Scientist: Our target is an N-acetyltransferase domain-containing protein, possibly just one domain of it, and the starting design is a helical minibinder of 66 residues.

The target sequence is: MKRKIIFETQRLIVREWQSEDEVELKKFLQDENVMYAYEHAFSDEEVANWLKWNLQSYQEYGYGLWALEKKRTGEVIGECGLTNQLVKGKSYPEIGYHLCVKEWHKGYAIEAAAATKQYAFDVLNFPEVISTIRDTNLASMNVAIRNQMLVRDRYIKTYRGKTMPHYVFSVKNEKNED

The starting binder sequence is: DEREYLEFVDELASNPYVRGASADPEFGEAKRRFFRAAQARQRGADDEELRAAMREFKRLYYKMFR

The two are predicted to dock like this:
């Protein structure tokens, strides 16, 4: 199937994953430093299933996590896009991303997240996008703040005996206020 | 009931490992069904499918994260 480009940023092409992209996903999904927040680095089978799950999301919703490809080199450096999240019983599109460790601290996360926000507003016509971020994840909170998000809610949950305060960051689409 | 649903949604939202667990085929499918049912109920569907989807997804959730 031909490459489906969703949008571009200054330095990136943002495209749908394809069934052939398993090797590109392994670059970051099998890196323990990237996957620290997800409990473990993915096995080969988990990578394949993650890809399938994303392809199904494109078919069902018209969005999901998308490949980030450098314009200059064609290199895939990670993924960014929209997933569904339930907050207090209501569904919201949530911006999420993963980047290869070697690409951290180069402004790619905010570049991709900001463009994803704008796509969600301008093309998908969502009235609001969110990120749910644990209070200790300063890097993700910084990206959300730089993406002009504000804390709209917070809650404290206990998981495996540990209290984990979370913030719901959000930003509303000014164009769709009515 | 609505309390049970909202408590479970809060549990999911507070668990940072849930997104990655979608890579497990059975868990990922149950999660997709549950989210679809929640969205449908939000749009006015009755809660029959949501209750069924929640029952199955809770079983897998607590099996995985207990």
């Amino acid at each position: 199937m031909k490459r489906k480009i969703i949008f571009e940023t200054q330095r990136l092409i943002v495209r749908e994953w394809q069934s052939e992209d398993e090797v590109e996903l392994k670059k970051f999904l099998q890196d323990e430093n990237v996957m620290y927040a997800y409990e473990h680095a993915f096995s080969d089978e988990e990578v394949a299933n993650w890809l399938k799950w994303n392809l199904q999301s494109y078919q069902e919703y018209g969005y999901g996590l998308w490949a980030l490809e450098k314009k200059r080199t064609g290199e895939v450096i990670g993924e960014c896009g929209l997933t569904n999240q339930l907050v207090k019983g209501k569904s919201y599109p949530e911006i999420g991303y993963h980047l290869c460790v070697k690409e951290w601290h180069k402004g790619y996360a905010i570049e991709a997240a900001a463009a994803t926000k704008q796509y969600a507003f301008d093309v998908l016509n969502f009235p609001e996008v969110i990120s749910t971020i644990r209070d200790t994840n300063l890097a993700s909170m910084n990206v959300a703040i730089r993406n002009q998000m504000l804390v709209r809610d917070r809650y404290i949950k206990t998981y495996r005996g540990k209290t984990m305060p979370h913030y719901v960051f959000s930003v509303k689409n000014e164009k769709n206020e009515d | 009931d609505e309390r049970e649903y909202l408590e479970f949604v809060d549990e999911l939202a507070s668990n940072p490992y849930v997104r990655g667990a979608s890579a497990d085929p059975e868990f990922g499918e149950a999660k997709r069904r549950f989210f679809r049912a929640a969205q449908a109920r939000q749009r006015g569907a009755d809660d029959e499918e949501l209750r069924a989807a929640m029952r199955e997804f809770k079983r897998l959730y607590y099996k995985m994260f207990r």

Where does the binder sit?

Colleague: It lies across helices, strands and loops of the target, including an aromatic patch around Y38 and W50, the acidic E60, and strands around L86 and Y155. All the structures and binding effects we discuss are computed, and none is measured.

Scientist: With the starting binder as our baseline, what do Y5->W in helix 1 and R36->I in helix 3 do?

Colleague: The predicted effect is strongly negative. In the baseline, binder Y5 hydrogen-bonds to the backbone of target G89, and binder R36 forms a salt bridge with target E60. Tryptophan lacks the hydroxyl and isoleucine the charge, so either loss could matter, but the new design cannot be placed reliably on the target.

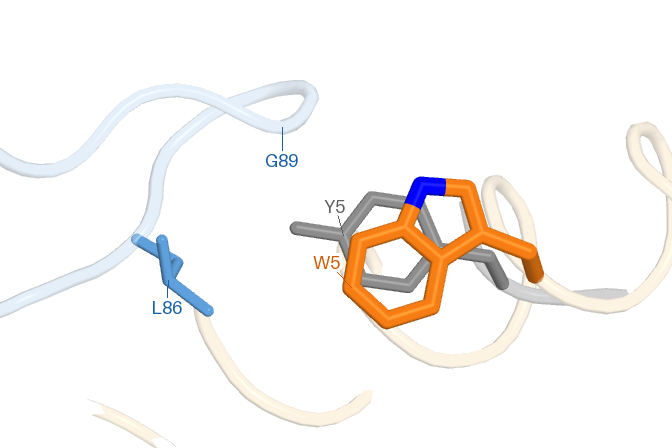
Binder Y5->W near target L86 and G89, with the old side chain gray, the new one orange and target residues blue. Each close-up shows one of several predicted models, with close polar atoms joined by dashes; the text counts only contacts that most of the models share.

Scientist: What about R32->A in helix 3 with F65->Y in helix 4?

Colleague: That design is far less likely to bind, by the model, and its position is too uncertain to read new contacts. Binder R32 lies against target W53 and Q56, hydrogen-bonds to the W53 backbone and pairs with E60, while binder F65 rests on target Y159. Removing arginine's reach and charge is the more drastic change, though the mutations are not separated.

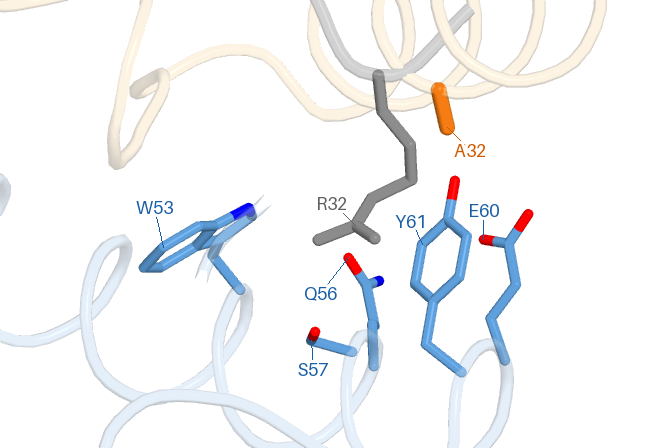
Binder R32->A near target W53, Q56, E60 and Y61.

Scientist: And E11->D alone, in helix 1?

Colleague: The predicted effect is neutral, so the baseline stays. Binder E11 has no lasting partner on the target, whereas the shorter aspartate forms a salt bridge with target K157. That pairing may only repay the cost of drawing the charges away from water.

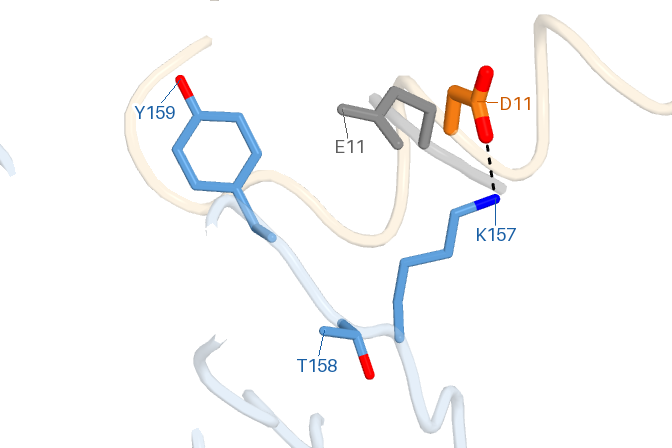
Binder E11->D near target K157, T158 and Y159.

Scientist: How does V9->A in helix 1 fare with G20->F in helix 2?

Colleague: The predicted effect is positive, and this becomes the baseline. Binder G20 only grazes target Y38, F42 and W50, while phenylalanine packs against them and reaches M35 and H98. Binder A9 gives up most of valine's contact with target L86 and G89. A ring filling an aromatic hollow is the plausible gain, but neither mutation appears alone.

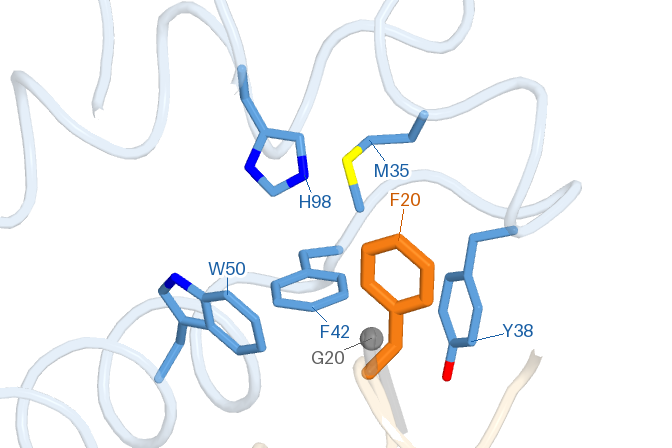
Binder G20->F among target M35, Y38, F42, W50 and H98.

Scientist: From there, what happens with A23->L in helix 2 and Q39->V in helix 3?

Colleague: Binding becomes far less likely, by the model. Binder Q39 hydrogen-bonds to target Y63, N84 and S91, which valine's side chain cannot do. Binder L23 meets target N49 but loses alanine's packing against F42 and E46, and binder F20 loses target M35 and W50. Both lost hydrogen bonds and crowding could contribute.

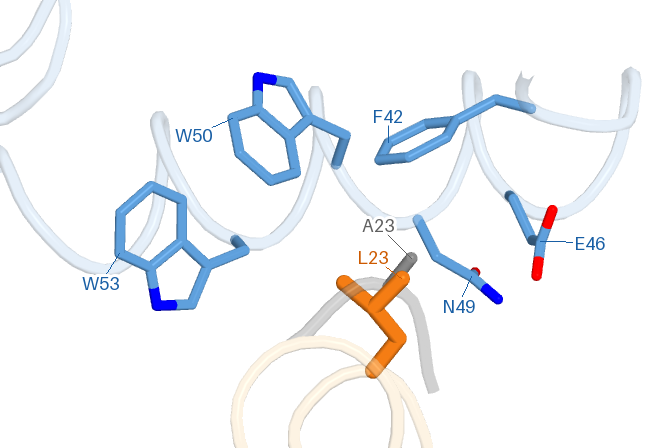
Binder A23->L near target F42, E46, N49 and W50.

Scientist: What of L6->F in helix 1 with F34->Y in helix 3?

Colleague: This pair has a negative predicted effect. Binder F6 settles against target K88 and G89, which leucine hardly reaches, and binder Y34 keeps phenylalanine's contact with target L86. The contacts do not explain the decline.

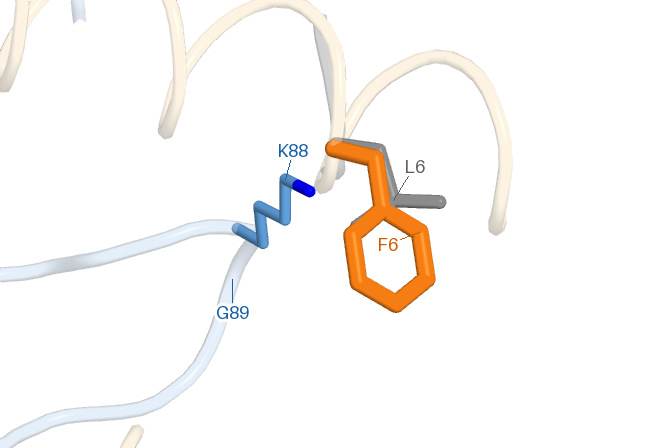
Binder L6->F beside target K88 and G89.

Scientist: Suppose helix 3 takes both F34->I and F35->A.

Colleague: The predicted effect is negative and large, with no dependable placement of the binder. In the baseline, both rings lie against target L86, and binder F35 also covers target N84 and Q85. Shrinking them together probably removes too much nonpolar surface from that strand.

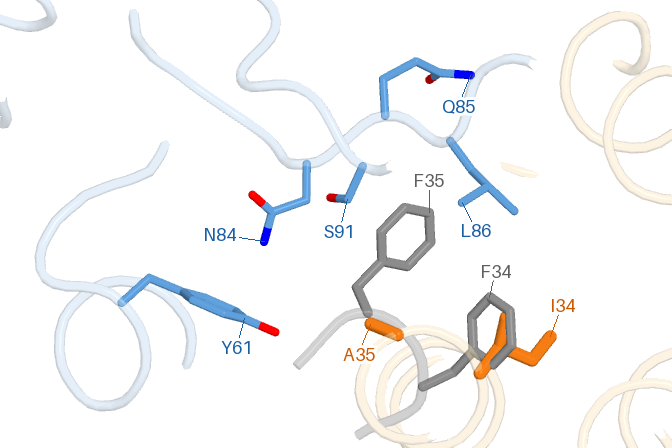
Binder F35->A and F34->I near target Y61, N84, Q85 and L86.

Scientist: And A13->M in helix 1 with F35->L in helix 3?

Colleague: By the model, this design is less likely to bind. Binder M13 keeps alanine's contact with target Y155 and adds V87, but loses a backbone hydrogen bond to K157. Binder L35 retains only target L86, and binder R32 loses target Y61. Thinner coverage of the strand may outweigh anything methionine adds.

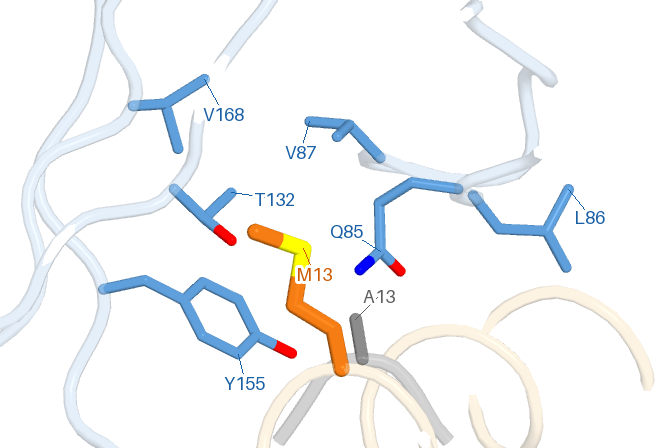
Binder A13->M near target Q85, L86, V87 and Y155.

Scientist: What does A23->V do by itself in helix 2?

Colleague: It makes binding more likely, by the model, and joins A9 and F20 in the baseline. Valine keeps alanine's packing against target F42 and E46 and its backbone hydrogen bond to N49, while also reaching W50. A modest increase in nonpolar bulk seems to suit this spot. The earlier leucine may be too long, although its companion mutation clouds that comparison.

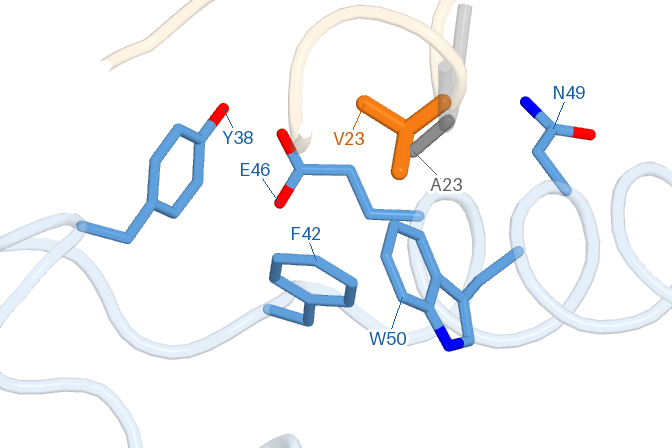
Binder A23->V near target F42, E46, N49 and W50.

Scientist: How about Y5->L in helix 1 with R19->K in helix 2?

Colleague: Predicted binding is about unchanged, and neither is kept. Binder L5 loses tyrosine's hydrogen bond to target G89. Binder K19 forms a salt bridge with target E94, where the baseline's arginine merely brushes target W50. The loss and gain may cancel, or both may be minor.

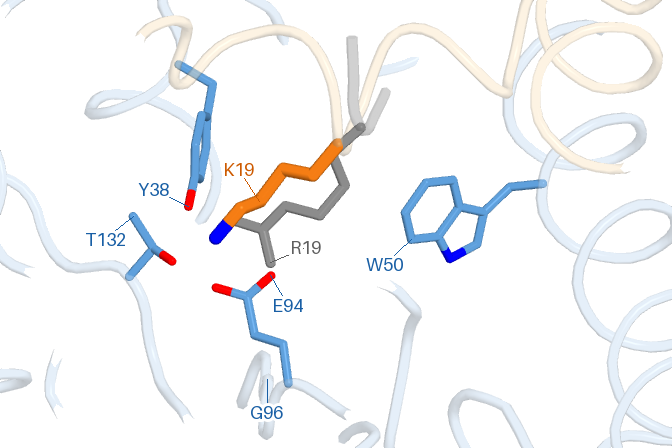
Binder R19->K near target Y38, W50 and E94.

Scientist: What follows from Y17->V in helix 2 and P25->Q in helix 3?

Colleague: A strongly negative predicted effect. Binder Y17 lies against target Y38 and Y159 and hydrogen-bonds to E39, while valine keeps only Y159. Binder Q25 trades proline's packing against target N49 for a hydrogen bond. Losing the long aromatic side chain is a likely cost, though replacing proline could also alter the helix.

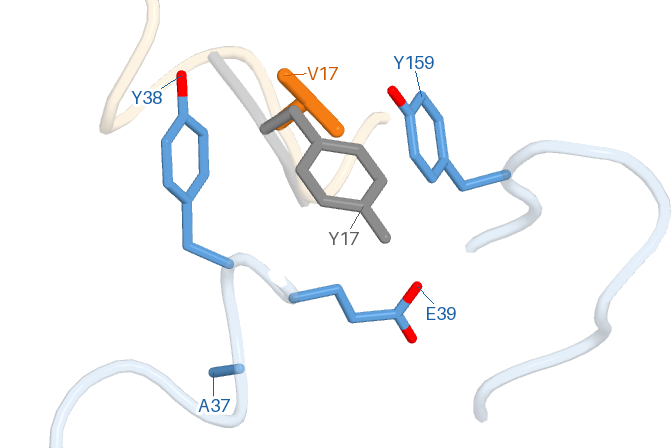
Binder Y17->V near target A37, Y38, E39 and Y159.

Scientist: And L6->S with A13->I, both in helix 1?

Colleague: The design is about as likely to bind as the baseline, by the model, so it is not carried forward. Binder S6 loses leucine's faint contact. Binder I13 packs against target Q85, V87, Y155 and V168, where alanine makes only glancing contact. Meanwhile, binder S14 and R32 lose backbone hydrogen bonds to target T158 and Y61, respectively, which may offset the added packing.

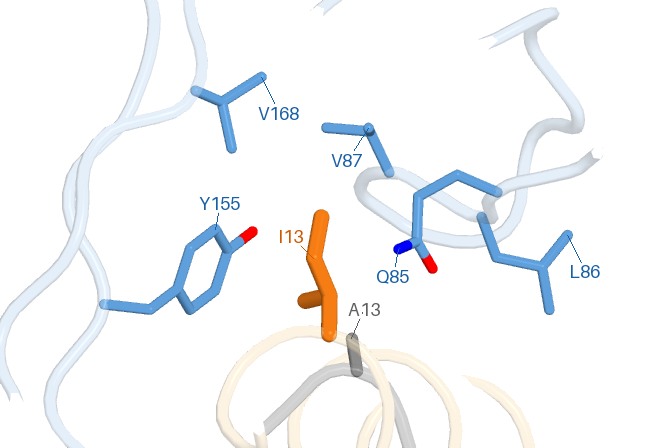
Binder A13->I near target Q85, V87, Y155 and V168.

Scientist: What about Y17->D in helix 2 with R32->G in helix 3?

Colleague: The model makes this design far less likely to bind. Binder D17 loses target Y38 and E39, and its charge may repel the latter. Binder G32 gives up nearly all of arginine's contact with target Q56, E60 and Y61, and glycine tends to loosen helices. Either mutation could be costly.

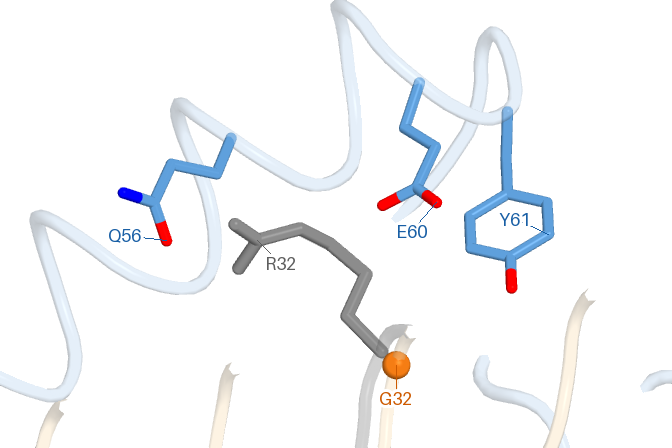
Binder R32->G near target Q56, E60 and Y61.

Scientist: How do S22->I and V23->Q fare together in helix 2?

Colleague: Their predicted effect is negative. Binder I22 lies against target W50 and W53 but loses serine's hydrogen bond to W53. Binder Q23 keeps target F42, E46 and N49 but loses valine's contact with W50. That fits a preference for a compact nonpolar residue at position 23, without isolating it.

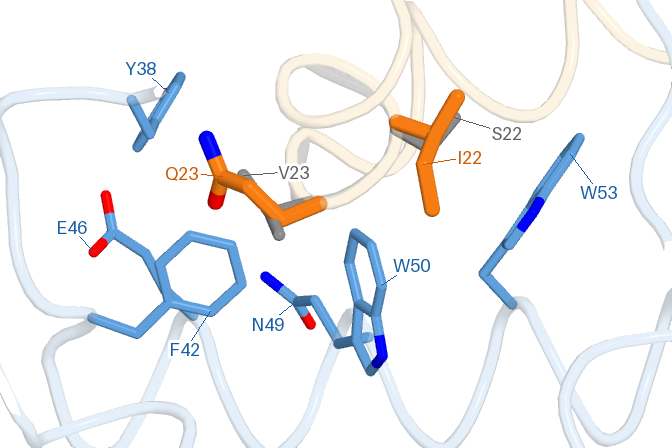
Binder V23->Q and S22->I near target F42, E46, W50 and W53.

Scientist: What does F35->I do alone in helix 3?

Colleague: Binding is less likely, by the model, and the baseline stands. Isoleucine holds target N84 and L86 but loses the ring's contact with Q85, and binder R32 loses target Y61. On its own, the smaller side chain seems to fill this space less well.

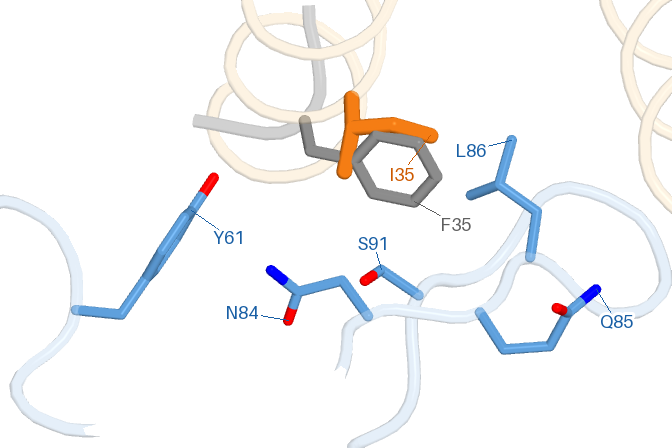
Binder F35->I near target Y61, N84, Q85 and L86.

Scientist: And F35->I together with A38->V, about a turn along the same helix?

Colleague: The predicted effect is positive, giving a new baseline. Binder I35 again lacks phenylalanine's contact with target Q85, but now meets Y61 as well as N84 and L86. Binder V38 lightly touches target L86, G89 and S91, where alanine has no stable contact, and binder L12 gains target L86. Only A38->V separates this design from the previous one, so it makes the difference when I35 is present, perhaps by restoring lost bulk and reseating the helix. Its effect beside F35 is unknown.

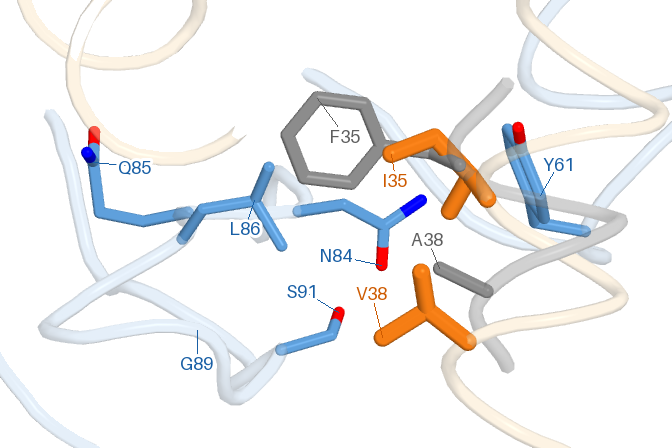
Binder F35->I and A38->V near target Y61, N84, L86, G89 and S91.

Scientist: Which design comes out best overall?

Colleague: That one, which carries V9->A, G20->F, A23->V, F35->I and A38->V. By the model it is far more likely to bind than the starting binder, and its interface is predicted with confidence.

Its sequence is: DEREYLEFADELASNPYVRFASVDPEFGEAKRRFIRAVQARQRGADDEELRAAMREFKRLYYKMFR

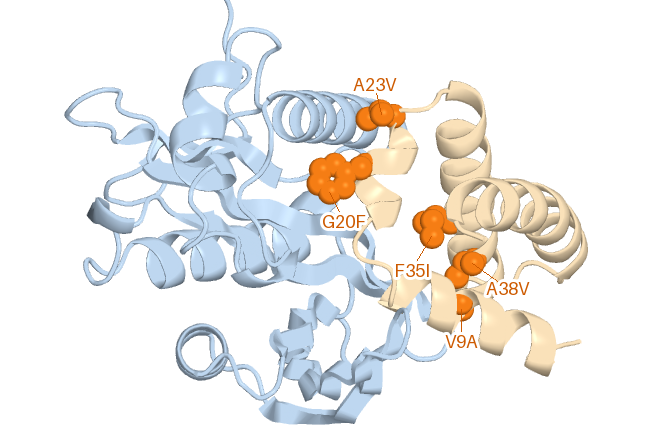
The whole final complex, with the target pale blue, the binder pale orange and side chains that differ from the start as orange spheres.

Scientist: So what does this target want from a binder?

Colleague: The predictions favor an aromatic ring at binder position 20, against target Y38, F42 and W50, though that ring arrives together with A9. They also favor a compact nonpolar valine at binder position 23, which first reaches target W50 and in the final design lies against target N49 and K52. Around target L86, they favor nonpolar side chains sized as a group: binder F34 retained, and I35 paired with V38.

Around that packing, the favored design keeps polar links from binder Y5 to target G89, binder Q39 to target N84 and binder Q42 to target S91. Binder R32 and R36 face the target's acidic E60, and binder Y17 rests on target Y159.

The predictions argue against shrinking binder F35 without compensation. Less directly, since the evidence comes from paired mutations, they disfavor shortening binder Y17 or R32, making R36 or Q39 nonpolar, and putting longer side chains at position 23. An added salt bridge or extra packing does not by itself ensure better predicted binding.